The target is a DUF2087 domain-containing protein from Streptomycetaceae.

Target sequence: MTTIPRRRARLEQLLTHLAETLFERDRPYTEREVNEALLTVHEDCSALRRHLVDGGLLVRPRDGSSYRRVR

Starting nanobody, numbered sequentially along the chain: EVQLLESGGGEVQPGGSLRLSCAASGFTVSEAVMSWYRQAPGKQREWVSVIKFGGSTIYAESVKGRFTISRDNAKNTLYLQMSSLRAEDTAVYYCTSILKGYGRAYDNLPYWGQGTLVTVKP

Folding the sequences together gives this model.
């Protein structure tokens, strides 16, 4: 039996669900495209975008030119 | 109160077809991101397909060309038309929804139905 903290489990479920439902793998997205997708599910798209990047579901190249879903 | 109720599961022969339904209440399916997930015995739950509120659809590679997600706004119902079914499609299928949220991002969790069992006979 695997038990994880409830708040961390909920965050992980949400971010995984958002990545799977909003973005195709290995397709480049502009920040505007990412924000527009996230605005369909939440008013604070910047917070969700940061969480997706911090969680390793989206990556942004060092030059900041585009986002890609990697998992 | 948001509710999702799946139906249409059953036993089917390999190569056969089934249509799953997910009756939604408490929200309008066209204003949500609606998805199907499935879980086979002993395996982790996996995403199958999504239809976004604007109507665009995406499918997992394992089901592309065989499954079609759709919705009927008049009946407030999500569908999954499954064809060319294989043994590996045997699973409990779940309907999910994400409604637009406000406030804290962590409080915008997906809603899940109870699931409907699809069994593809060996």
């Amino acid at each position: 039996m695997t038990t994880i903290p409830r708040r961390r489990a909920r965050l992980e479920q949400l971010l995984t669900h958002l990545a799977e439902t909003l973005f195709e793998r290995d397709r480049p997205y502009t920040e505007r495209e990412v924000n527009e997708a996230l605005l369909t599910v939440h008013e604070d798209c910047s917070a969700l975008r940061r969480h997706l990047v911090d969680g390793g579901l989206l990556v942004r190249p060092r030059d900041g030119s585009s986002y890609r879903r990697v998992r | 109160e948001v509710q999702l109720l799946e139906s249409g599961g059953g036993e089917v022969q390999p190569g056969g077809s089934l249509r799953l339904s997910c009756a939604a209440s408490g929200f309008t399916v066209s204003e949500a991101v609606m998805s199907w997930y499935r879980q086979a015995p002993g395996k982790q739950r996996e995403w199958v397909s999504v239809i976004k509120f604007g109507g665009s659809t995406i499918y997992a590679e394992s089901v592309k060309g065989r499954f079609t997600i759709s919705r009927d706004n008049a009946k407030n119902t999500l569908y999954l038309q499954m064809s060319s079914l294989r043994a590996e499609d045997t699973a409990v299928y779940y309907c999910t929804s994400i409604l637009k949220g406000y406030g804290r991002a962590y409080d915008n969790l997906p809603y899940w139905g109870q699931g409907t069992l699809v069994t593809v006979k060996p």

All structures and binding effects described here are computed predictions, not laboratory measurements.

Trial 1. Tyr106, in the binder's CDR3 loop, rests against target Leu11 and His51 and hydrogen-bonds to the histidine. What does p.Tyr106Glu do?

Result: Predicted affinity increases, and this variant becomes the reference, the design that further mutations are made in and compared with. Glu106 keeps the same contacts, so the site may simply prefer a slimmer side chain to an aromatic ring.

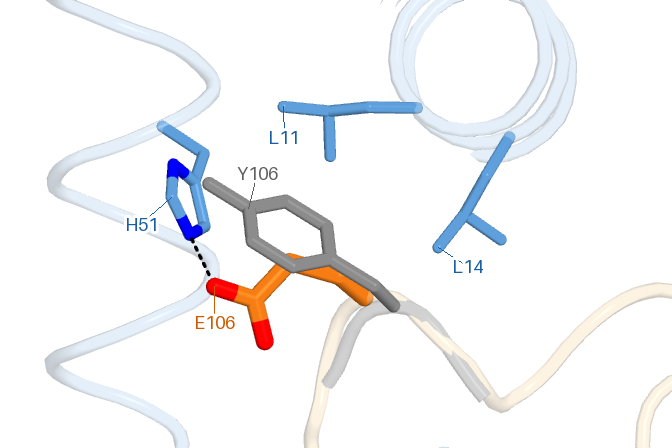
The p.Tyr106Glu site, with the old side chain gray, the new one orange, and target Leu11, Leu14 and His51 blue. Here and below, any dashes link polar atoms that lie close in one sampled model; the discussion ignores those that don't recur across predictions.

Trial 2. Asn108 in CDR3 hydrogen-bonds to the backbone of target Val41 and touches His42. How does p.Asn108Leu fare?

Result: The mutation is predicted to boost binding and joins the reference. Leu108 gives up the hydrogen bond but nestles among target Leu14, Leu18, Val41 and His42, while binder Pro110 gains contact with target Leu14. Covering this largely nonpolar patch probably outweighs the lost bond.

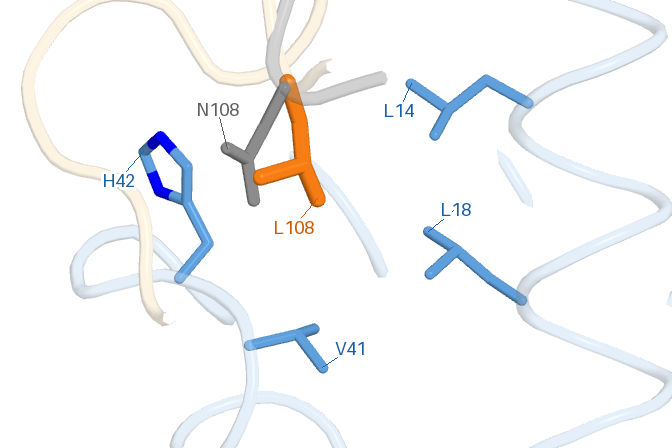
The p.Asn108Leu mutation with target Leu14, Leu18, Val41 and His42.

Trial 3. Ile58 in CDR2 lies against target Glu24. What follows from p.Ile58Arg?

Result: Predicted affinity is higher, and Arg58 is carried forward. It still touches Glu24 and adds hydrogen bonds to the target backbone at Glu20, Thr21 and Phe23, despite the like charge of target Arg69 nearby. A longer, flexible side chain may fit this surface better than branched isoleucine.

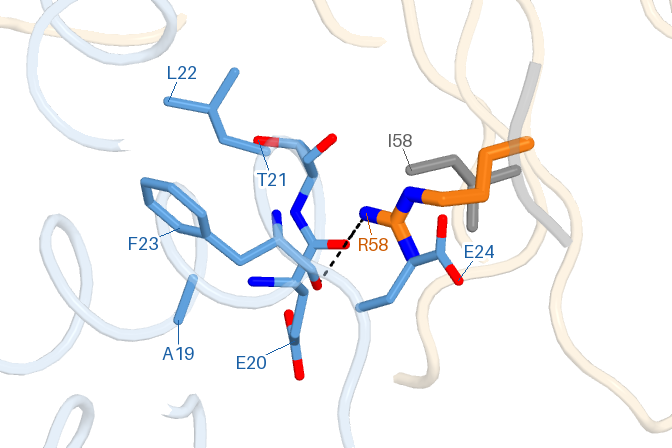
The p.Ile58Arg mutation beside target Glu20, Thr21, Phe23 and Glu24.

Trial 4. Ser35 in CDR1 only grazes target Thr21. What is the effect of p.Ser35Lys?

Result: Predicted affinity decreases sharply, so Ser35 stays. The complex cannot be modelled reliably, which leaves the lysine's contacts unknown. One possibility is that a long, charged side chain has no room here.

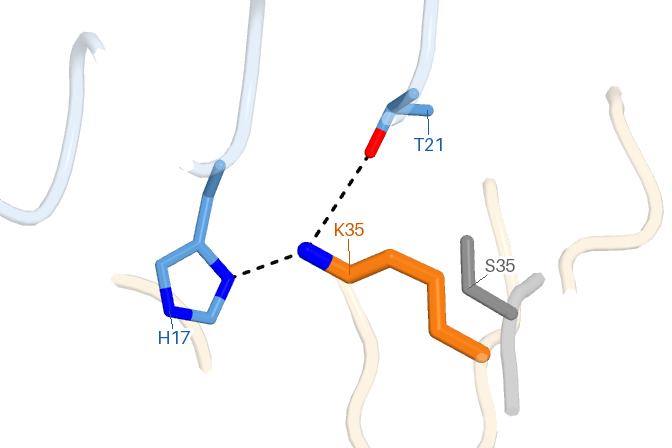
The p.Ser35Lys site with target His17 and Thr21.

Trial 5. Binder Glu106 touches target Leu11 and His51, with a hydrogen bond to the latter. What happens when p.Glu106Tyr restores the starting residue?

Result: The reversal is expected to reduce affinity and is not kept. This time the tyrosine lies against target Arg7 and loses both Leu11 and His51, consistent with a bulky ring fitting that site awkwardly.

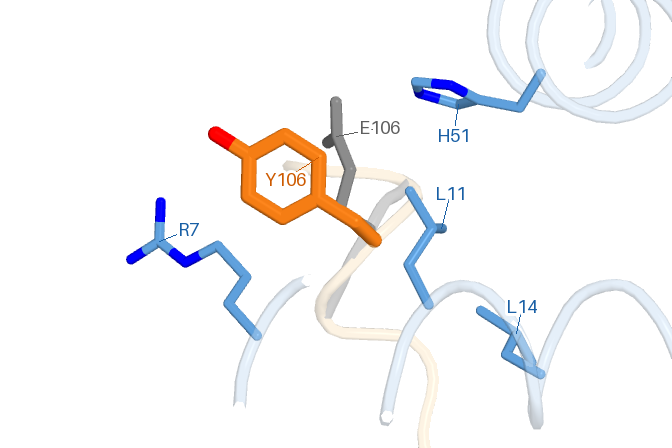
The p.Glu106Tyr mutation with target Arg7, Leu11, Leu14 and His51.

Trial 6. Ala105 in CDR3 contacts target Leu48. How does p.Ala105Val compare with the reference?

Result: Predicted affinity is about the same, and alanine remains. Valine also reaches target His42, Asp44 and Ala47, but the backbone of binder Gly103 loses its hydrogen bond to target Glu43. The gain and the loss may cancel.

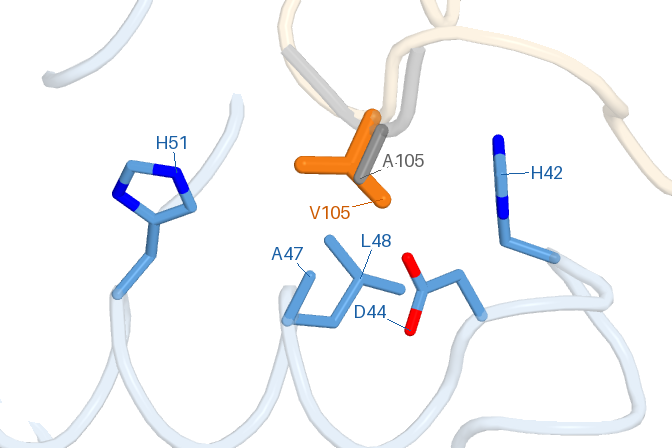
The p.Ala105Val mutation among target His42, Asp44, Ala47 and Leu48.

Trial 7. Ile98 in CDR3 sits against target His17 and Val41. What does p.Ile98His do?

Result: It is predicted to diminish binding greatly and is set aside. His98 keeps both neighbours and even hydrogen-bonds to His17, but binder Gly103 loses its bond to target Glu43, and binder Pro110 parts from target Leu14. A polar ring probably disturbs a spot suited to an aliphatic side chain.

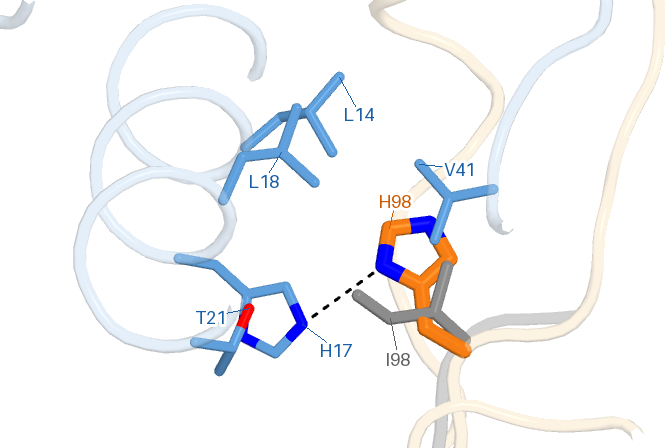
The p.Ile98His mutation with target Leu14, His17 and Val41.

Trial 8. The backbone of Gly103 in CDR3 hydrogen-bonds to target His42 and Glu43. What comes of p.Gly103Ile?

Result: Predicted affinity is much lower, so glycine stays. The His42 bond survives, but binder residues 101 to 103 all let go of Glu43, and binder Lys100 loses its bond to target Leu39. A new salt bridge from binder Asp107 to target Arg10 does not compensate. The loop's shape likely depends on glycine's small size or backbone freedom.

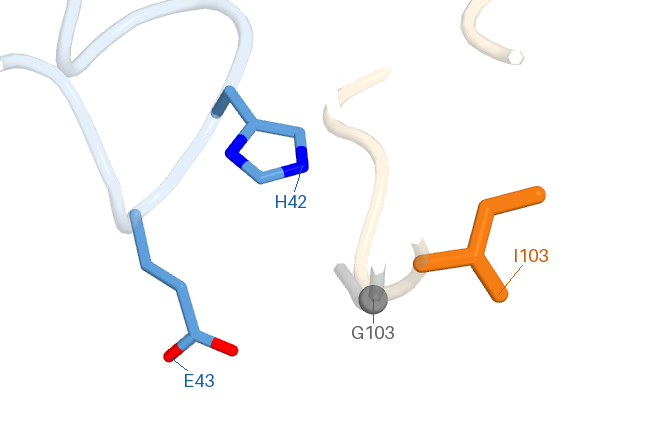
The p.Gly103Ile mutation beside target His42 and Glu43.

Trial 9. Binder Arg58 touches target Glu24 and bonds to the backbone of Glu20, Thr21 and Phe23. How does p.Arg58Met fare?

Result: Predicted affinity hardly changes, and the reference keeps arginine. Methionine lies against Phe23 and Glu24 without those hydrogen bonds, and brings no positive charge near target Arg69. Length and flexibility, which both residues offer, may matter more than the bonds themselves.

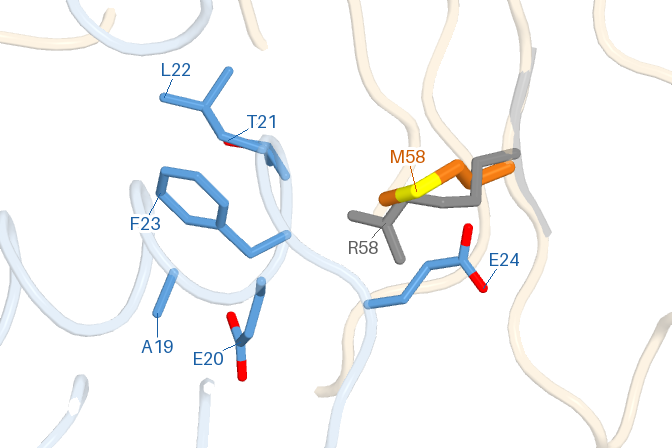
The p.Arg58Met mutation with target Glu20, Thr21, Phe23 and Glu24.

Trial 10. Lys52 in CDR2 leans on target Leu22. What is the effect of p.Lys52Asn?

Result: The mutation is expected to leave affinity roughly unchanged and is not adopted. Asparagine only brushes target Thr21 and Leu22, suggesting that the lysine's contact contributes little.

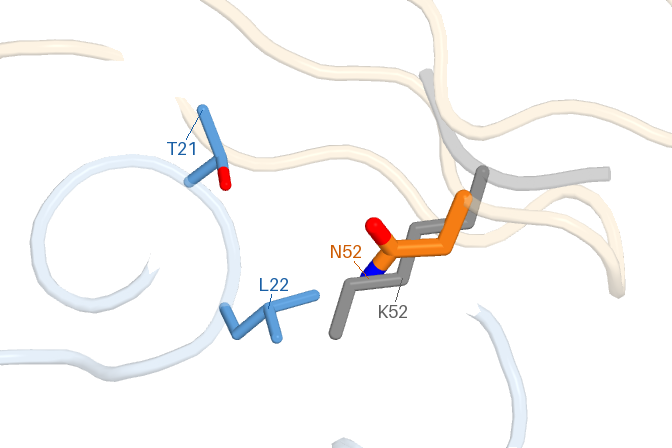
The p.Lys52Asn mutation near target Thr21 and Leu22.

Trial 11. Binder Ile98 contacts target His17 and Val41. What happens with its isomer, in p.Ile98Leu?

Result: Predicted affinity holds about level, and Ile98 is retained. Leucine keeps Val41 but not His17, while binder Gly103 loses its bond to target His42 and binder Leu108 leaves target Leu18. Given the histidine result, aliphatic character seems more important here than exact shape.

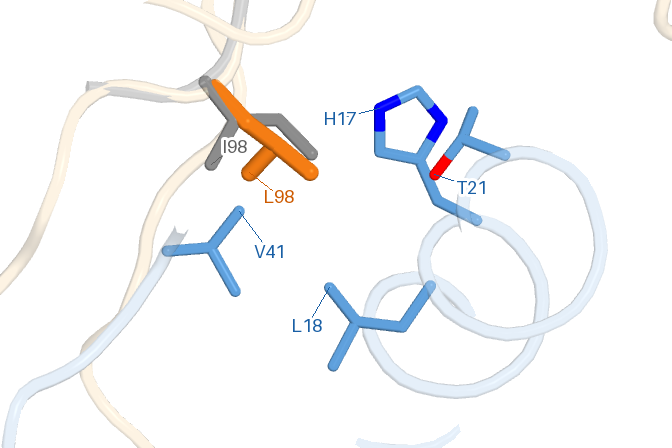
The p.Ile98Leu mutation with target His17, Leu18 and Val41.

Trial 12. Lys100 in CDR3 lies along target Val41 and His42 and hydrogen-bonds to the backbone of Leu39. What follows from p.Lys100Ser?

Result: Predicted affinity decreases steeply, so lysine stays. Serine makes only marginal contact with target Thr40 and Val41, and binder residues 101 to 103 lose their hold on target Glu43. The long lysine probably anchors this whole stretch of CDR3.

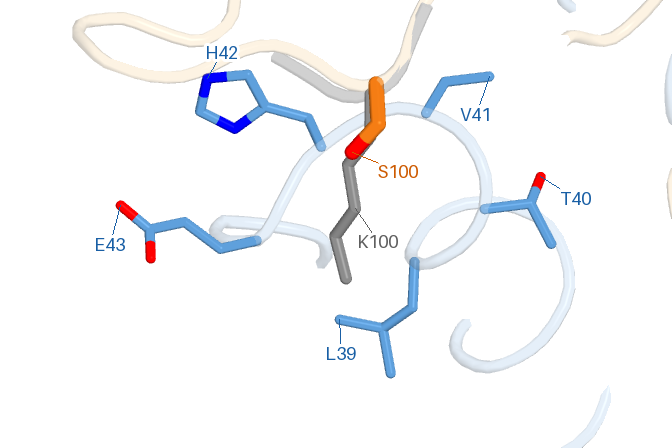
The p.Lys100Ser mutation alongside target Leu39 through Glu43.

Trial 13. Arg104 in CDR3 sits near target Arg7, another positive charge. What does p.Arg104Ile do?

Result: Binding is predicted to stay much the same, and the reference stands. Isoleucine removes the like-charge pairing but scarcely reaches target His42, which gains a contact with binder Ala105 and loses its bond to binder Gly103. The repulsion may be weak, or its relief offset by these shifts.

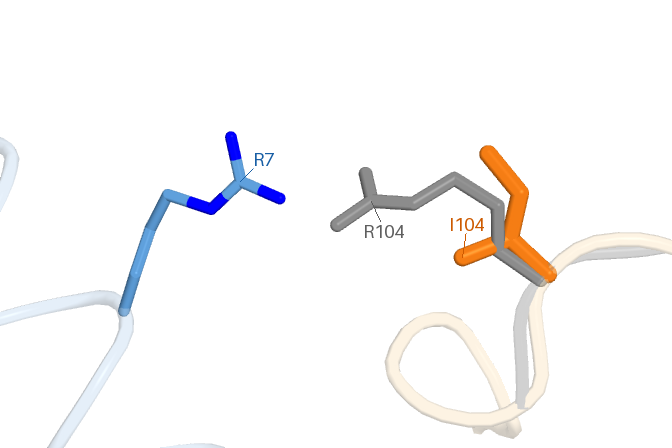
The p.Arg104Ile mutation with target Arg7.

Trial 14. Tyr102 in CDR3 rests on target Glu43. How does p.Tyr102Leu compare?

Result: Predicted affinity is lower, and tyrosine is kept. Leucine merely skims target His42, and binder Gly101 and Gly103 both lose their hydrogen bonds to Glu43. Although some contacts form elsewhere, the ring appears to help hold the two loops together.

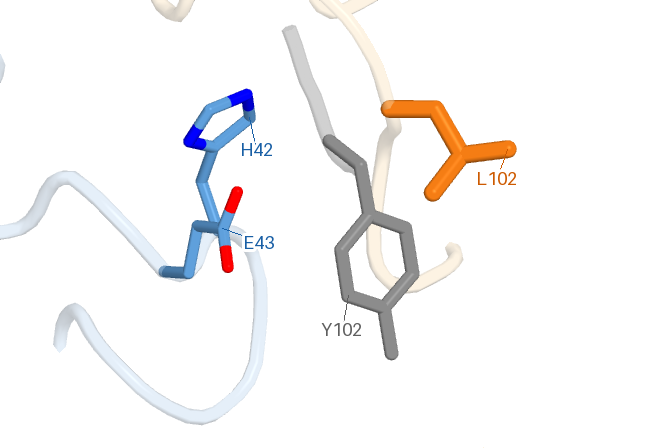
The p.Tyr102Leu mutation near target His42 and Glu43.

Trial 15. Binder Glu106 sits against target Leu11 and His51 and hydrogen-bonds to His51. What comes of p.Glu106Leu?

Result: There is little change in predicted affinity, so Glu106 remains. Leucine touches the same two residues without the hydrogen bond. This suggests that glutamate's advantage over tyrosine comes from size and fit more than from charge.

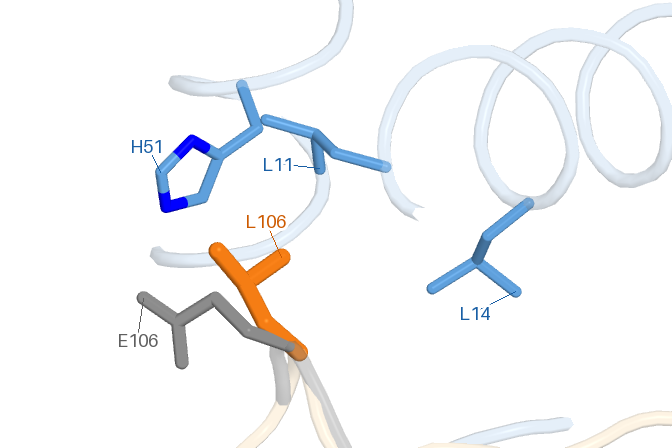
The p.Glu106Leu mutation with target Leu11, Leu14 and His51.

Trial 16. Gly101 in CDR3 forms backbone-to-backbone hydrogen bonds with target Val41 and Glu43. What is the effect of p.Gly101Trp?

Result: Tryptophan is predicted to diminish binding and is not carried forward. It keeps the Val41 bond and takes over binder Lys100's contact with target His42, but binder positions 101 and 103 both lose their bonds to Glu43. Making room for a side chain probably displaces the loop.

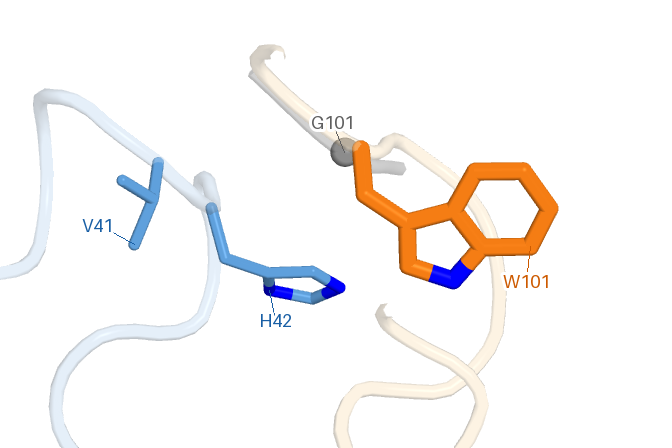
The p.Gly101Trp mutation beside target Val41 and His42.

Trial 17. At the same binder glycine, paired with the backbone of target Val41 and Glu43, how does p.Gly101Asp fare?

Result: It is expected to reduce affinity greatly, and Gly101 stays. Again the Val41 bond persists while both bonds to Glu43 are lost. Aspartate is smaller than tryptophan yet costs more, which the contacts do not explain. Its negative charge near target Glu43 and Asp44 may add to the penalty of replacing glycine.

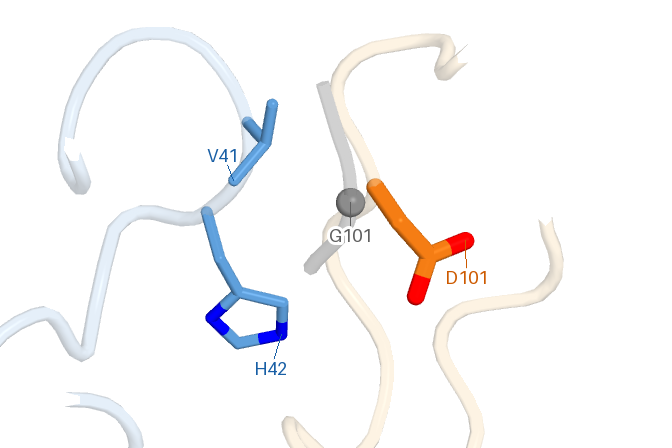
The p.Gly101Asp mutation with target Val41 and His42.

The best design overall carries p.Ile58Arg + p.Tyr106Glu + p.Asn108Leu. Its interface is modelled with confidence, and its predicted affinity is much higher than that of the starting nanobody.

Final sequence: EVQLLESGGGEVQPGGSLRLSCAASGFTVSEAVMSWYRQAPGKQREWVSVIKFGGSTRYAESVKGRFTISRDNAKNTLYLQMSSLRAEDTAVYYCTSILKGYGRAEDLLPYWGQGTLVTVKP

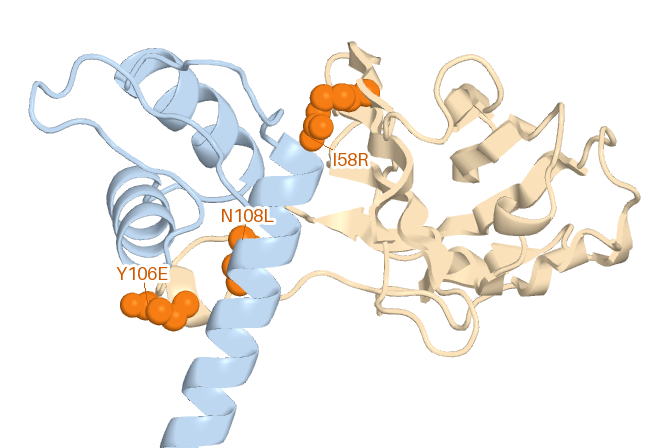
The whole final complex, with the target pale blue, the binder pale orange and the side chains that differ from the start as orange spheres.

Against this target, the predictions favor a binder whose CDR3 closely follows target Leu39 through Glu43. That means a long Lys100, an aromatic Tyr102, and glycines at 101 and 103 that allow backbone hydrogen bonding. They also favor aliphatic side chains against the patch around target Leu14, His17, Leu18 and Val41, with leucine at binder position 108 and isoleucine or leucine at 98. Binder position 106 suits a medium-sized residue such as glutamate or leucine, and 58 a long, flexible one such as arginine or methionine.

Framework Tyr37 and Trp47 both contact target Glu20 and Thr21, though no trial tests their contribution. Binder positions 52, 104 and 105 each tolerate the one alternative tried. The predictions argue against lysine at 35, histidine at 98, tyrosine at 106 and, above all, mutations at 100 to 103 that loosen the loop's hold on target Glu43.